An arginine on one of the target's helices sits amid the binding site, where the starting design surrounds it with acidic and hydrophobic side chains. The target is a transcriptional repressor from Bacillota, possibly a single domain of it, and the binder is an 86-residue minibinder.

Target: MIYEGVLAALASNNCKLTPQRREILKVIVRAKTHLSARQIFDRLRKKYPQMSFDTVYRTLAILKELHIINLVDFRDGRSRYELNRHQDHDHRIICLKCGGAWKLPECPVKNLTSVNNLDDFKVTGHRFDIFGYCRSCQS

Starting design: GEPLSLSKLSPAQKAEGRRFRRVQLKFLKLYDKAEESGGAAMKDPAFRAKYEKEQAEFLAHLKKNDKFYDSFDGDGLDAYIEWAKQ

Co-folded model of the target and the binder:
């Protein structure tokens, strides 16, 4: 399970695994859209009304430092978060309104072999995010 | 060792916590304003500069004091944070 793999990564980095941190991780792992820190907190407050926003924000900072999650810049000044999937070929479209993400069926970059002109550089992967608005969010 | 809790803090630790909490609240107010505006506040260069400055200071503080915050259990930390806001 992806969640159990994330827990193992935290344990191997000596990160204390509080019930609060477990619940924050569950929200991130299960998210179908890119969420801000406020959105993650709002999803948790029904079950954990005493959990502070500070706990959420601090946990996200730790997870980013450990490379367990990534920040995604939506150009609105509000950071969004996703699991770091460590994928070498990651081609996505991302909706700036709802935070939804979809894989592109084909790699949009066709000339990566021309990078071989760069001093024996071995390409092992690339990432490509296209930002826009999904059909539902265009109105 | 035994987790820290609000009842086990020395007067010096309590004073330090309130000083830090004031720094945290400066950033959190800016964060809330940006969220409430749907990001519109971040289009103002002066607001964005202040936001980024206070965010960097808040994150630096969290890193510097990571062991202190990790000394609480999760419920204890949330109780401390709520107390410090007062």
């Amino acid at each position: 399970m992806i969640y159990e793999g994330v827990l193992a990564a935290l344990a191997s980095n000596n990160c204390k695994l509080t019930p609060q941190r477990r619940e924050i991780l569950k929200v991130i792992v299960r998210a179908k859209t890119h969420l801000s820190a406020r959105q993650i907190f709002d999803r948790l407050r029904k079950k954990y009304p005493q959990m502070s926003f500070d706990t959420v924000y601090r946990t996200l900072a730790i997870l980013k430092e450990l490379h367990i999650i990534n920040l995604v810049d939506f150009r609105d000044g509000r950071s969004r978060y996703e699991l770091n999937r460590h994928q070498d070929h990651d081609h996505r479209i991302i909706c700036l309104k709802c935070g939804g993400a979809w894989k592109l069926p084909e790699c949009p970059v066709k000339n990566l072999t021309s990078v071989n002109n760069l001093d024996d550089f071995k390409v092992t992967g690339h990432r490509f995010d296209i930002f826009g608005y999904c059909r539902s969010c265009q109105s | 060792g035994e987790p820290l809790s609000l009842s086990k803090l020395s007067p010096a630790q309590k004073a330090e916590g309130r000083r830090f909490r004031r720094v945290q609240l400066k950033f959190l107010k800016l964060y809330d304003k940006a969220e409430e505006s749907g990001g519109a506040a971040m289009k103002d260069p002066a607001f964005r500069a202040k936001y980024e400055k206070e965010q960097a200071e808040f994150l630096a503080h969290l890193k510097k004091n990571d062991k202190f915050y990790d000394s609480f259990d999760g419920d204890g930390l949330d109780a401390y944070i709520e107390w410090a806001k007062q």

All structures and outcomes here come from a prediction model, and none was measured in an experiment. Each round alters the parent sequence, meaning the best design so far. Changed positions always belong to the binder, and the residues they touch belong to the target.

## Round 1

Problem: Y31 in helix 1 rests against R38 and F53 and hydrogen-bonds to the R38 backbone, while G74 in helix 3 grazes T18 and Q20. What follows from Y to N at position 31 and G to Y at position 74?

Solution: The pair is expected to reduce affinity sharply, and no reliable pose emerges. Asparagine may be too short to replace the ring, or tyrosine too bulky to replace glycine.

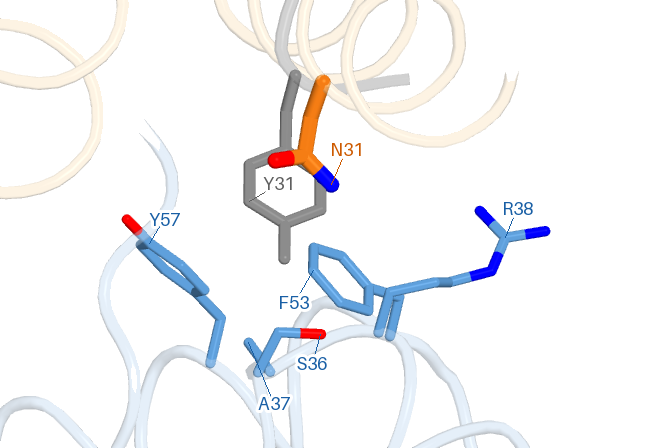
Y to N at position 31 near target R38 and F53, with the old side chain gray, the new one orange and target residues blue. Dashes in these pictures mark polar contacts in a single prediction; the text goes by what most predictions agree on, which may be fewer bonds.

## Round 2

Problem: L28 in helix 1 leans on F53, and K63 in helix 2 forms a salt bridge with E65. How do L to D at position 28 and K to A at position 63 fare?

Solution: They are computed to be highly unfavorable, leaving the binder's placement uncertain. Aspartate probably suits an aromatic neighbor poorly, and alanine cannot form the salt bridge.

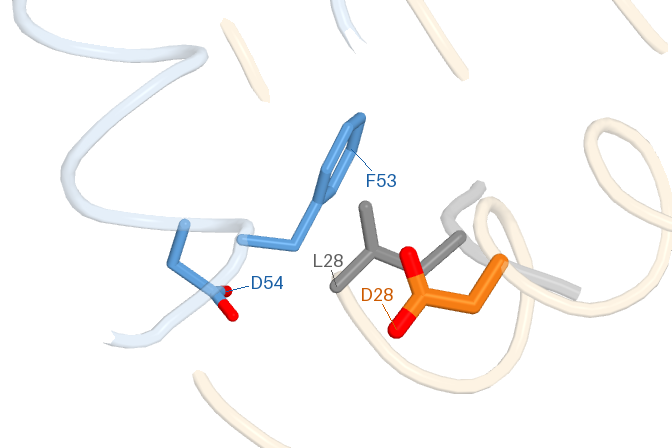
L to D at position 28, overlaid on the parent's pose, near target F53 and D54.

## Round 3

Problem: The binder's R21 in helix 1 pairs with D54. Its D78 in helix 3 touches M51 and hydrogen-bonds to S52 and T55. What about R to K at position 21 and D to A at position 78?

Solution: The modelled interface deteriorates badly, with no dependable pose. Lysine keeps its charge, so the likelier cause is alanine's inability to make those hydrogen bonds.

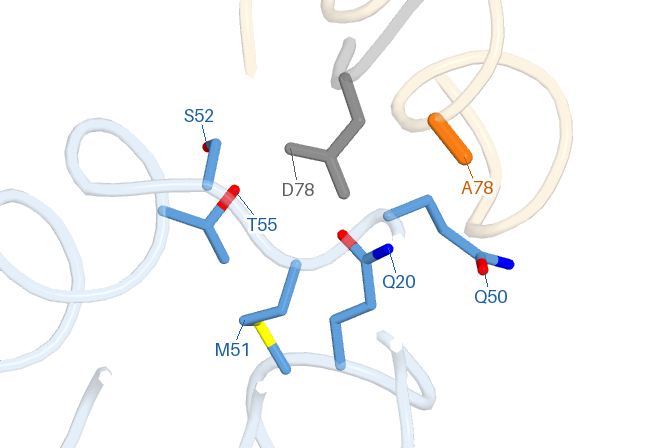
D to A at position 78 near target M51, S52 and T55.

## Round 4

Problem: D70 in helix 2 forms salt bridges with the target's R21 and R58 and a backbone hydrogen bond with K16. The binder's D78 bonds to S52 and T55. What comes of D to Y at position 70 and D to L at position 78?

Solution: The calculation strongly disfavors this and finds no convincing arrangement. Both changes remove a carboxylate from polar partners, so either could be responsible.

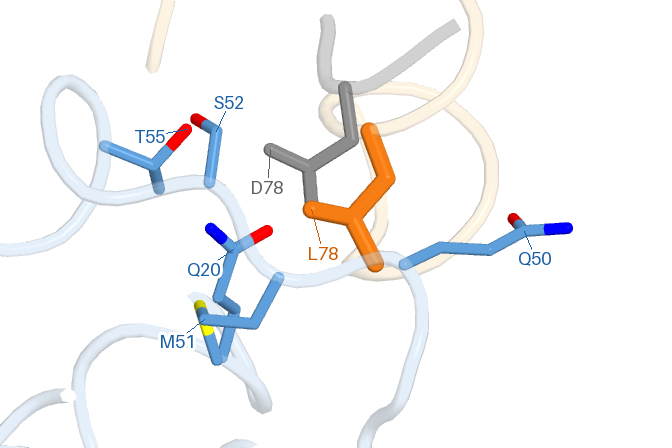
D to L at position 78 near target M51, S52 and T55.

## Round 5

Problem: E35 in helix 1 contacts R38 and forms a salt bridge with R78, while Y69 in helix 2 lies against R58. What do E to Q at position 35 and Y to W at position 69 do?

Solution: They are predicted to be very harmful, and the pose becomes unreliable. Tryptophan may be too large here, though the lost charge could contribute.

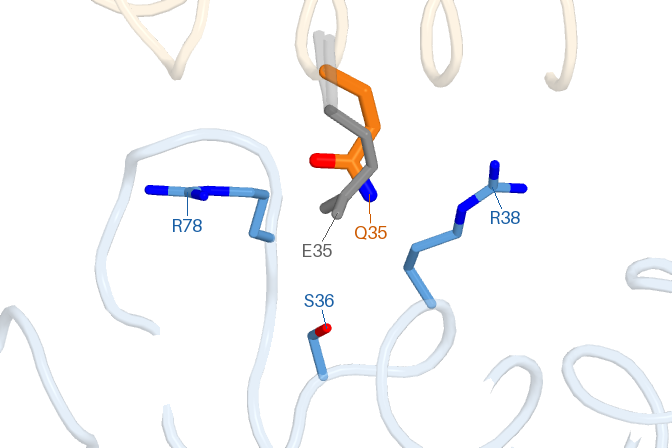
E to Q at position 35 near target S36, R38 and R78.

## Round 6

Problem: M42 in a loop touches G77, and L77 in helix 3 only brushes T55 and R58. What is the effect of M to Y at position 42 and L to Y at position 77?

Solution: This is expected to enhance affinity and becomes the parent sequence. Y42 spreads over R75, D76 and G77, and Y77 settles against D54, T55 and R58. The binder's E35 also gains a hydrogen bond to S36. Both rings plausibly help by covering more surface.

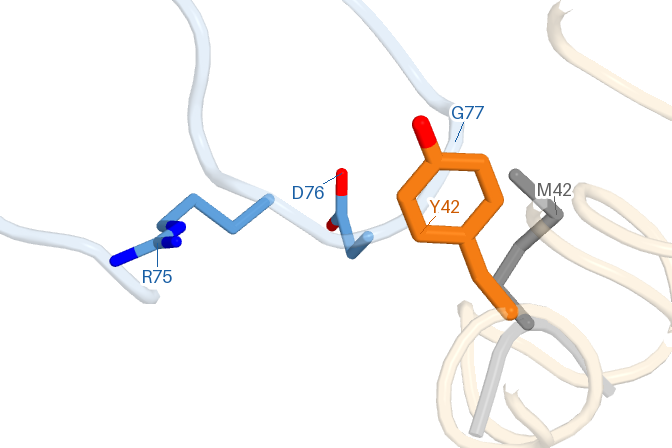
M to Y at position 42 near target R75, D76 and G77.

## Round 7

Problem: The binder's L28 contacts F53, and its Y69 contacts R58. How does the design respond to L to E at position 28 and Y to F at position 69?

Solution: The modelled interface deteriorates. F69 still meets R58, but E28 puts a negative charge near the target's D54, suggesting repulsion.

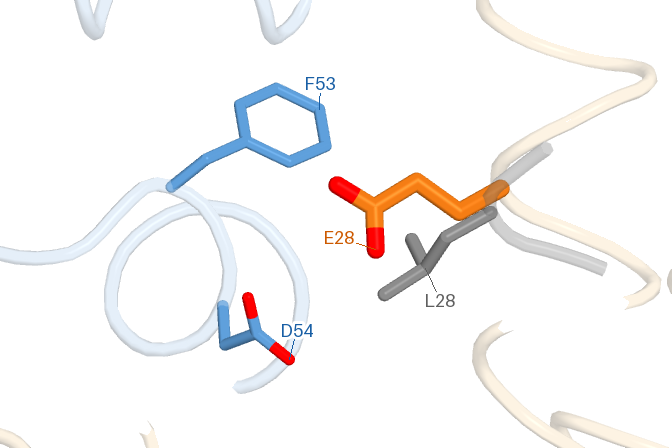
L to E at position 28 near target F53 and D54.

## Round 8

Problem: In helix 1, F27 rests on Y57 and D32 now only skims R38. What happens with F to I at position 27 and D to N at position 32?

Solution: Predicted affinity drops steeply, and no pose is trustworthy. Isoleucine may be a poor substitute for ring-to-ring contact, although neutralizing position 32 could also matter.

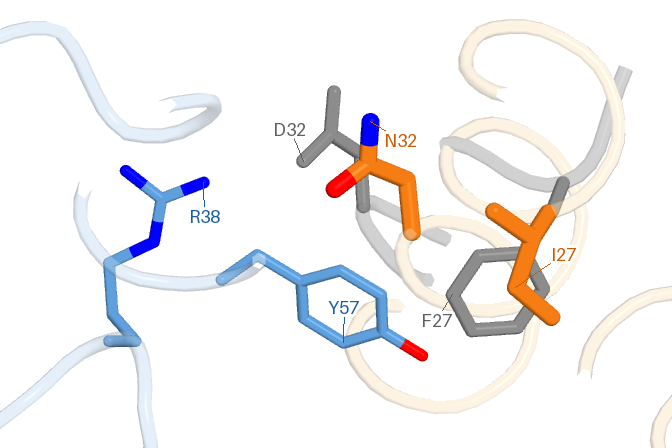
F to I at position 27 and D to N at position 32 near target Y57 and R38.

## Round 9

Problem: The binder's F27 meets Y57, and its Y77 covers D54, T55 and R58. What results from F to A at position 27 and Y to P at position 77?

Solution: The result is computed to be very unfavorable, without a settled pose. Both rings are gone, and proline may also distort helix 3.

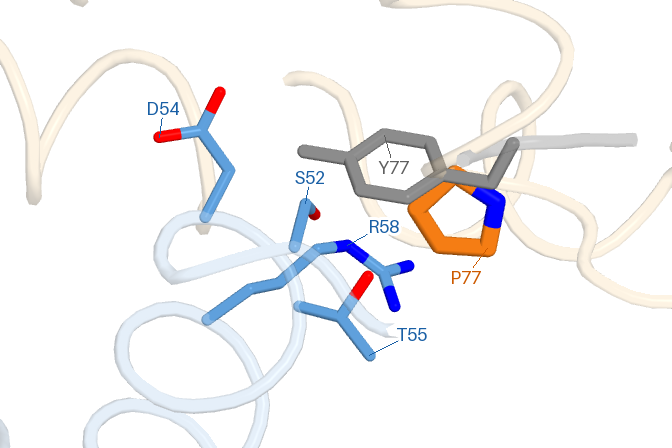
Y to P at position 77 near target D54, T55 and R58.

## Round 10

Problem: E35 hydrogen-bonds to S36, touches R38 and pairs with R78, while Y69 lies on R58. What about E to Q at position 35 with Y to L at position 69?

Solution: The pair is predicted to be harmless but no real gain, so the parent stays. Q35 loses the hydrogen bond and salt bridge yet still touches both arginines, and L69 still meets R58. This points to tryptophan as the trouble in round 5.

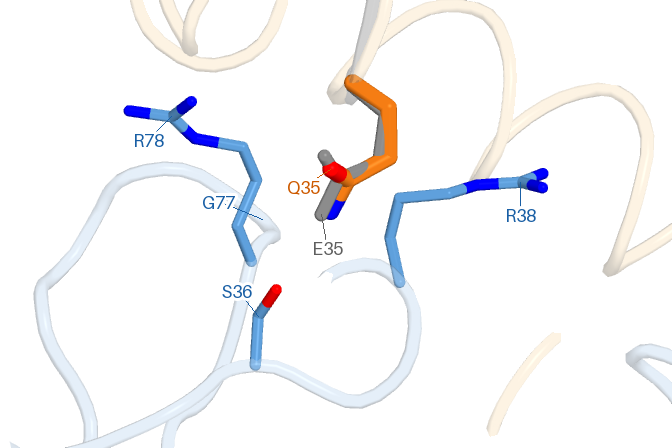
E to Q at position 35 near target S36, R38 and R78.

## Round 11

Problem: L28 sits against F53, and Y69 against R58. How do L to M at position 28 and Y to W at position 69 turn out?

Solution: The calculation heavily disfavors them and cannot place the binder with confidence. Methionine is a mild substitution, so suspicion again falls on tryptophan's bulk.

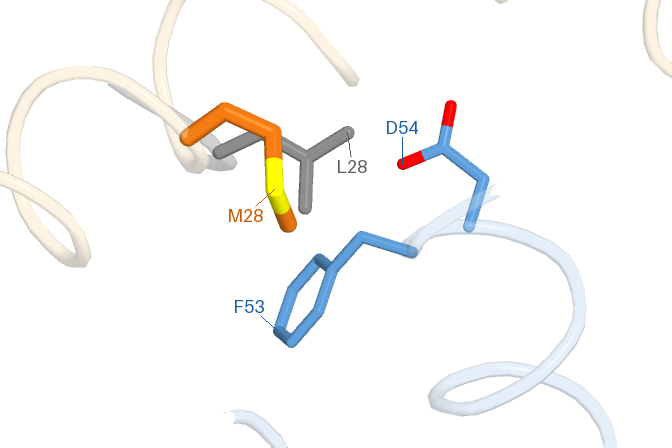
L to M at position 28 near target F53 and D54.

## Round 12

Problem: F72 in a loop makes a backbone hydrogen bond with K16, and I81 in helix 3 touches D54. What follows from F to Y at position 72 and I to V at position 81?

Solution: They are expected to reduce affinity. V81 keeps its contact, but Y72 hardly reaches K16. The binder's Y31 loses its bond to R38, and its E35 loses S36 and R38, so the binder may have shifted.

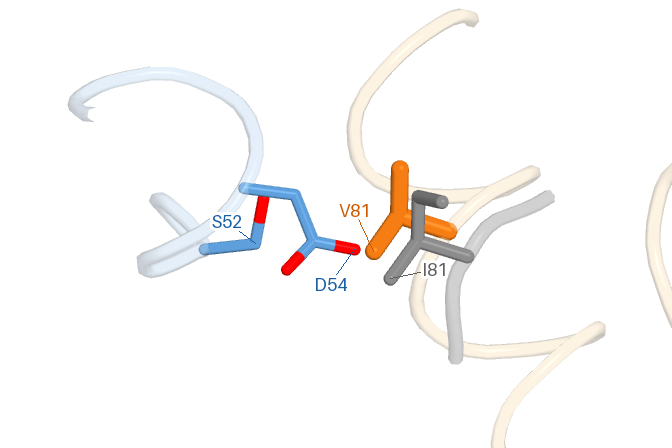
I to V at position 81 near target S52 and D54.

## Round 13

Problem: Y51 in helix 2 lies on G77 and hydrogen-bonds to its backbone, while the binder's D78 engages M51, S52 and T55. What do Y to D at position 51 and D to E at position 78 do?

Solution: They are predicted to be harmful. E78 preserves the hydrogen bonds, but D51 has no lasting contact, making the missing tyrosine the likelier cause. Contacts with the target's S36, D76 and D54 also lapse elsewhere.

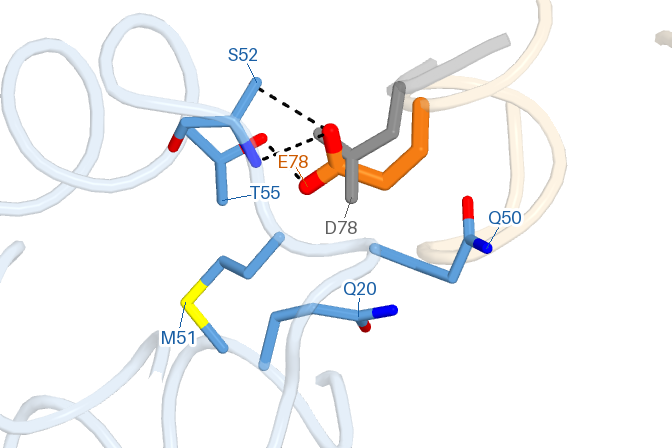
D to E at position 78 near target M51, S52 and T55.

## Round 14

Problem: L28 touches F53, and E35 engages S36, R38 and R78. What comes of L to F at position 28 and E to D at position 35?

Solution: The modelled interface improves, and both changes enter the parent sequence. F28 reaches D54 and Y57 as well as F53. D35 gives up S36 but keeps both arginines and the salt bridge. The ring's wider contact is the probable, though unproven, source of the gain.

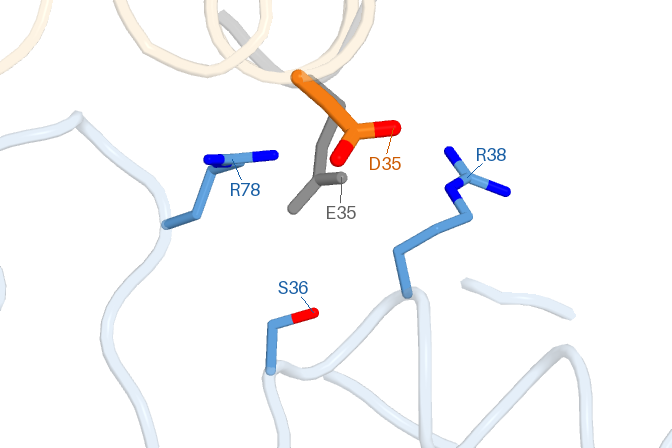
E to D at position 35 near target S36, R38 and R78.

## Round 15

Problem: F27 rests on Y57, and G74 lightly touches Q20. What is the effect of F to W at position 27 and G to N at position 74?

Solution: It is computed to be unfavorable. W27 keeps Y57, while N74 hydrogen-bonds to T18 and contacts Q20. However, the binder's Y31 leaves Y57, and its D66 and D75 lose hydrogen bonds to R58 and Q20. The added bulk may displace established contacts.

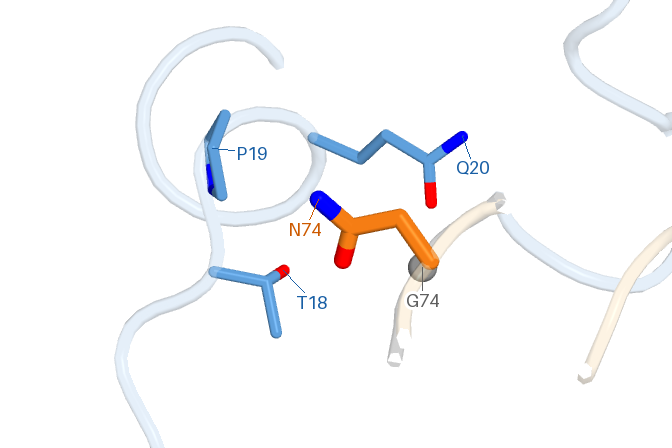
G to N at position 74 near target T18, P19 and Q20.

## Round 16

Problem: L59 in helix 2 grazes Y57 and A61, and I81 touches D54. How do L to M at position 59 and I to Y at position 81 fare?

Solution: The calculation disfavors them. M59 meets A61, Y81 adds S52, and the binder's Y77 gains a hydrogen bond to D54. Yet its D66 loses both bonds to R58, and its K85 loses a salt bridge with D54, losses that apparently outweigh the gains.

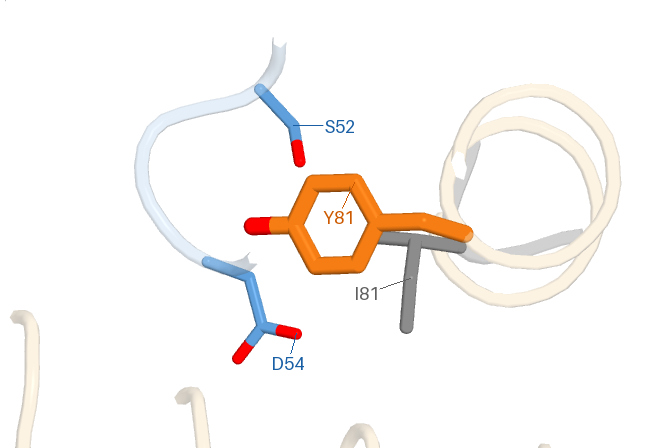
I to Y at position 81 near target S52 and D54.

## Round 17

Problem: In helix 1, F20 just reaches D54 and A34 touches G77. What happens with F to N at position 20 and A to L at position 34?

Solution: Expected affinity is essentially unchanged, and the parent stays. N20 has no stable contact, while L34 adds R78 as the binder's D35 stops packing against it. The binder's R21 gains a salt bridge with D54 as its K85 loses one, so the exchanges seem to cancel.

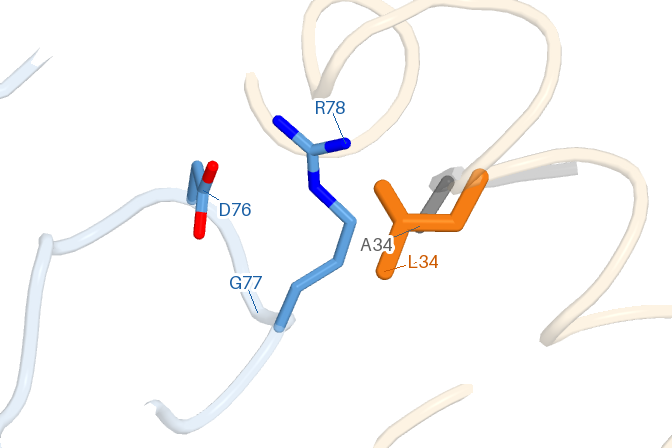
A to L at position 34 near target G77 and R78.

## What the target wants

The best design carries the changes from rounds 6 and 14. It has a confidently modelled interface and is predicted to be far better than the start.

Final design: GEPLSLSKLSPAQKAEGRRFRRVQLKFFKLYDKADESGGAAYKDPAFRAKYEKEQAEFLAHLKKNDKFYDSFDGDGYDAYIEWAKQ

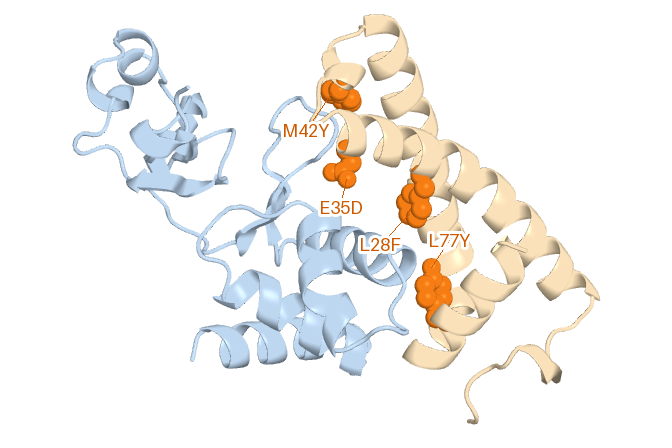
The final complex, with the target pale blue, the binder pale orange and side chains that differ from the start as orange spheres.

The predictions favor aromatic binder residues on three patches: F27, F28 and Y31 around the target's F53 and Y57, Y42 and Y51 on its R75 to G77 loop, and Y77 across its D54, T55 and R58. They also favor keeping the binder's acidic D66 and D70 at the target's R58, and a carboxylate at position 78 for the target's S52 and T55. Position 35 appears to accept aspartate, glutamate or glutamine, and position 69 tyrosine or leucine.

The calculations argue against acid at position 28, tryptophan at 69, proline at 77, replacing F27 or G74, and new contacts that cost existing polar bonds. Because every change came paired with another, these preferences remain inferences.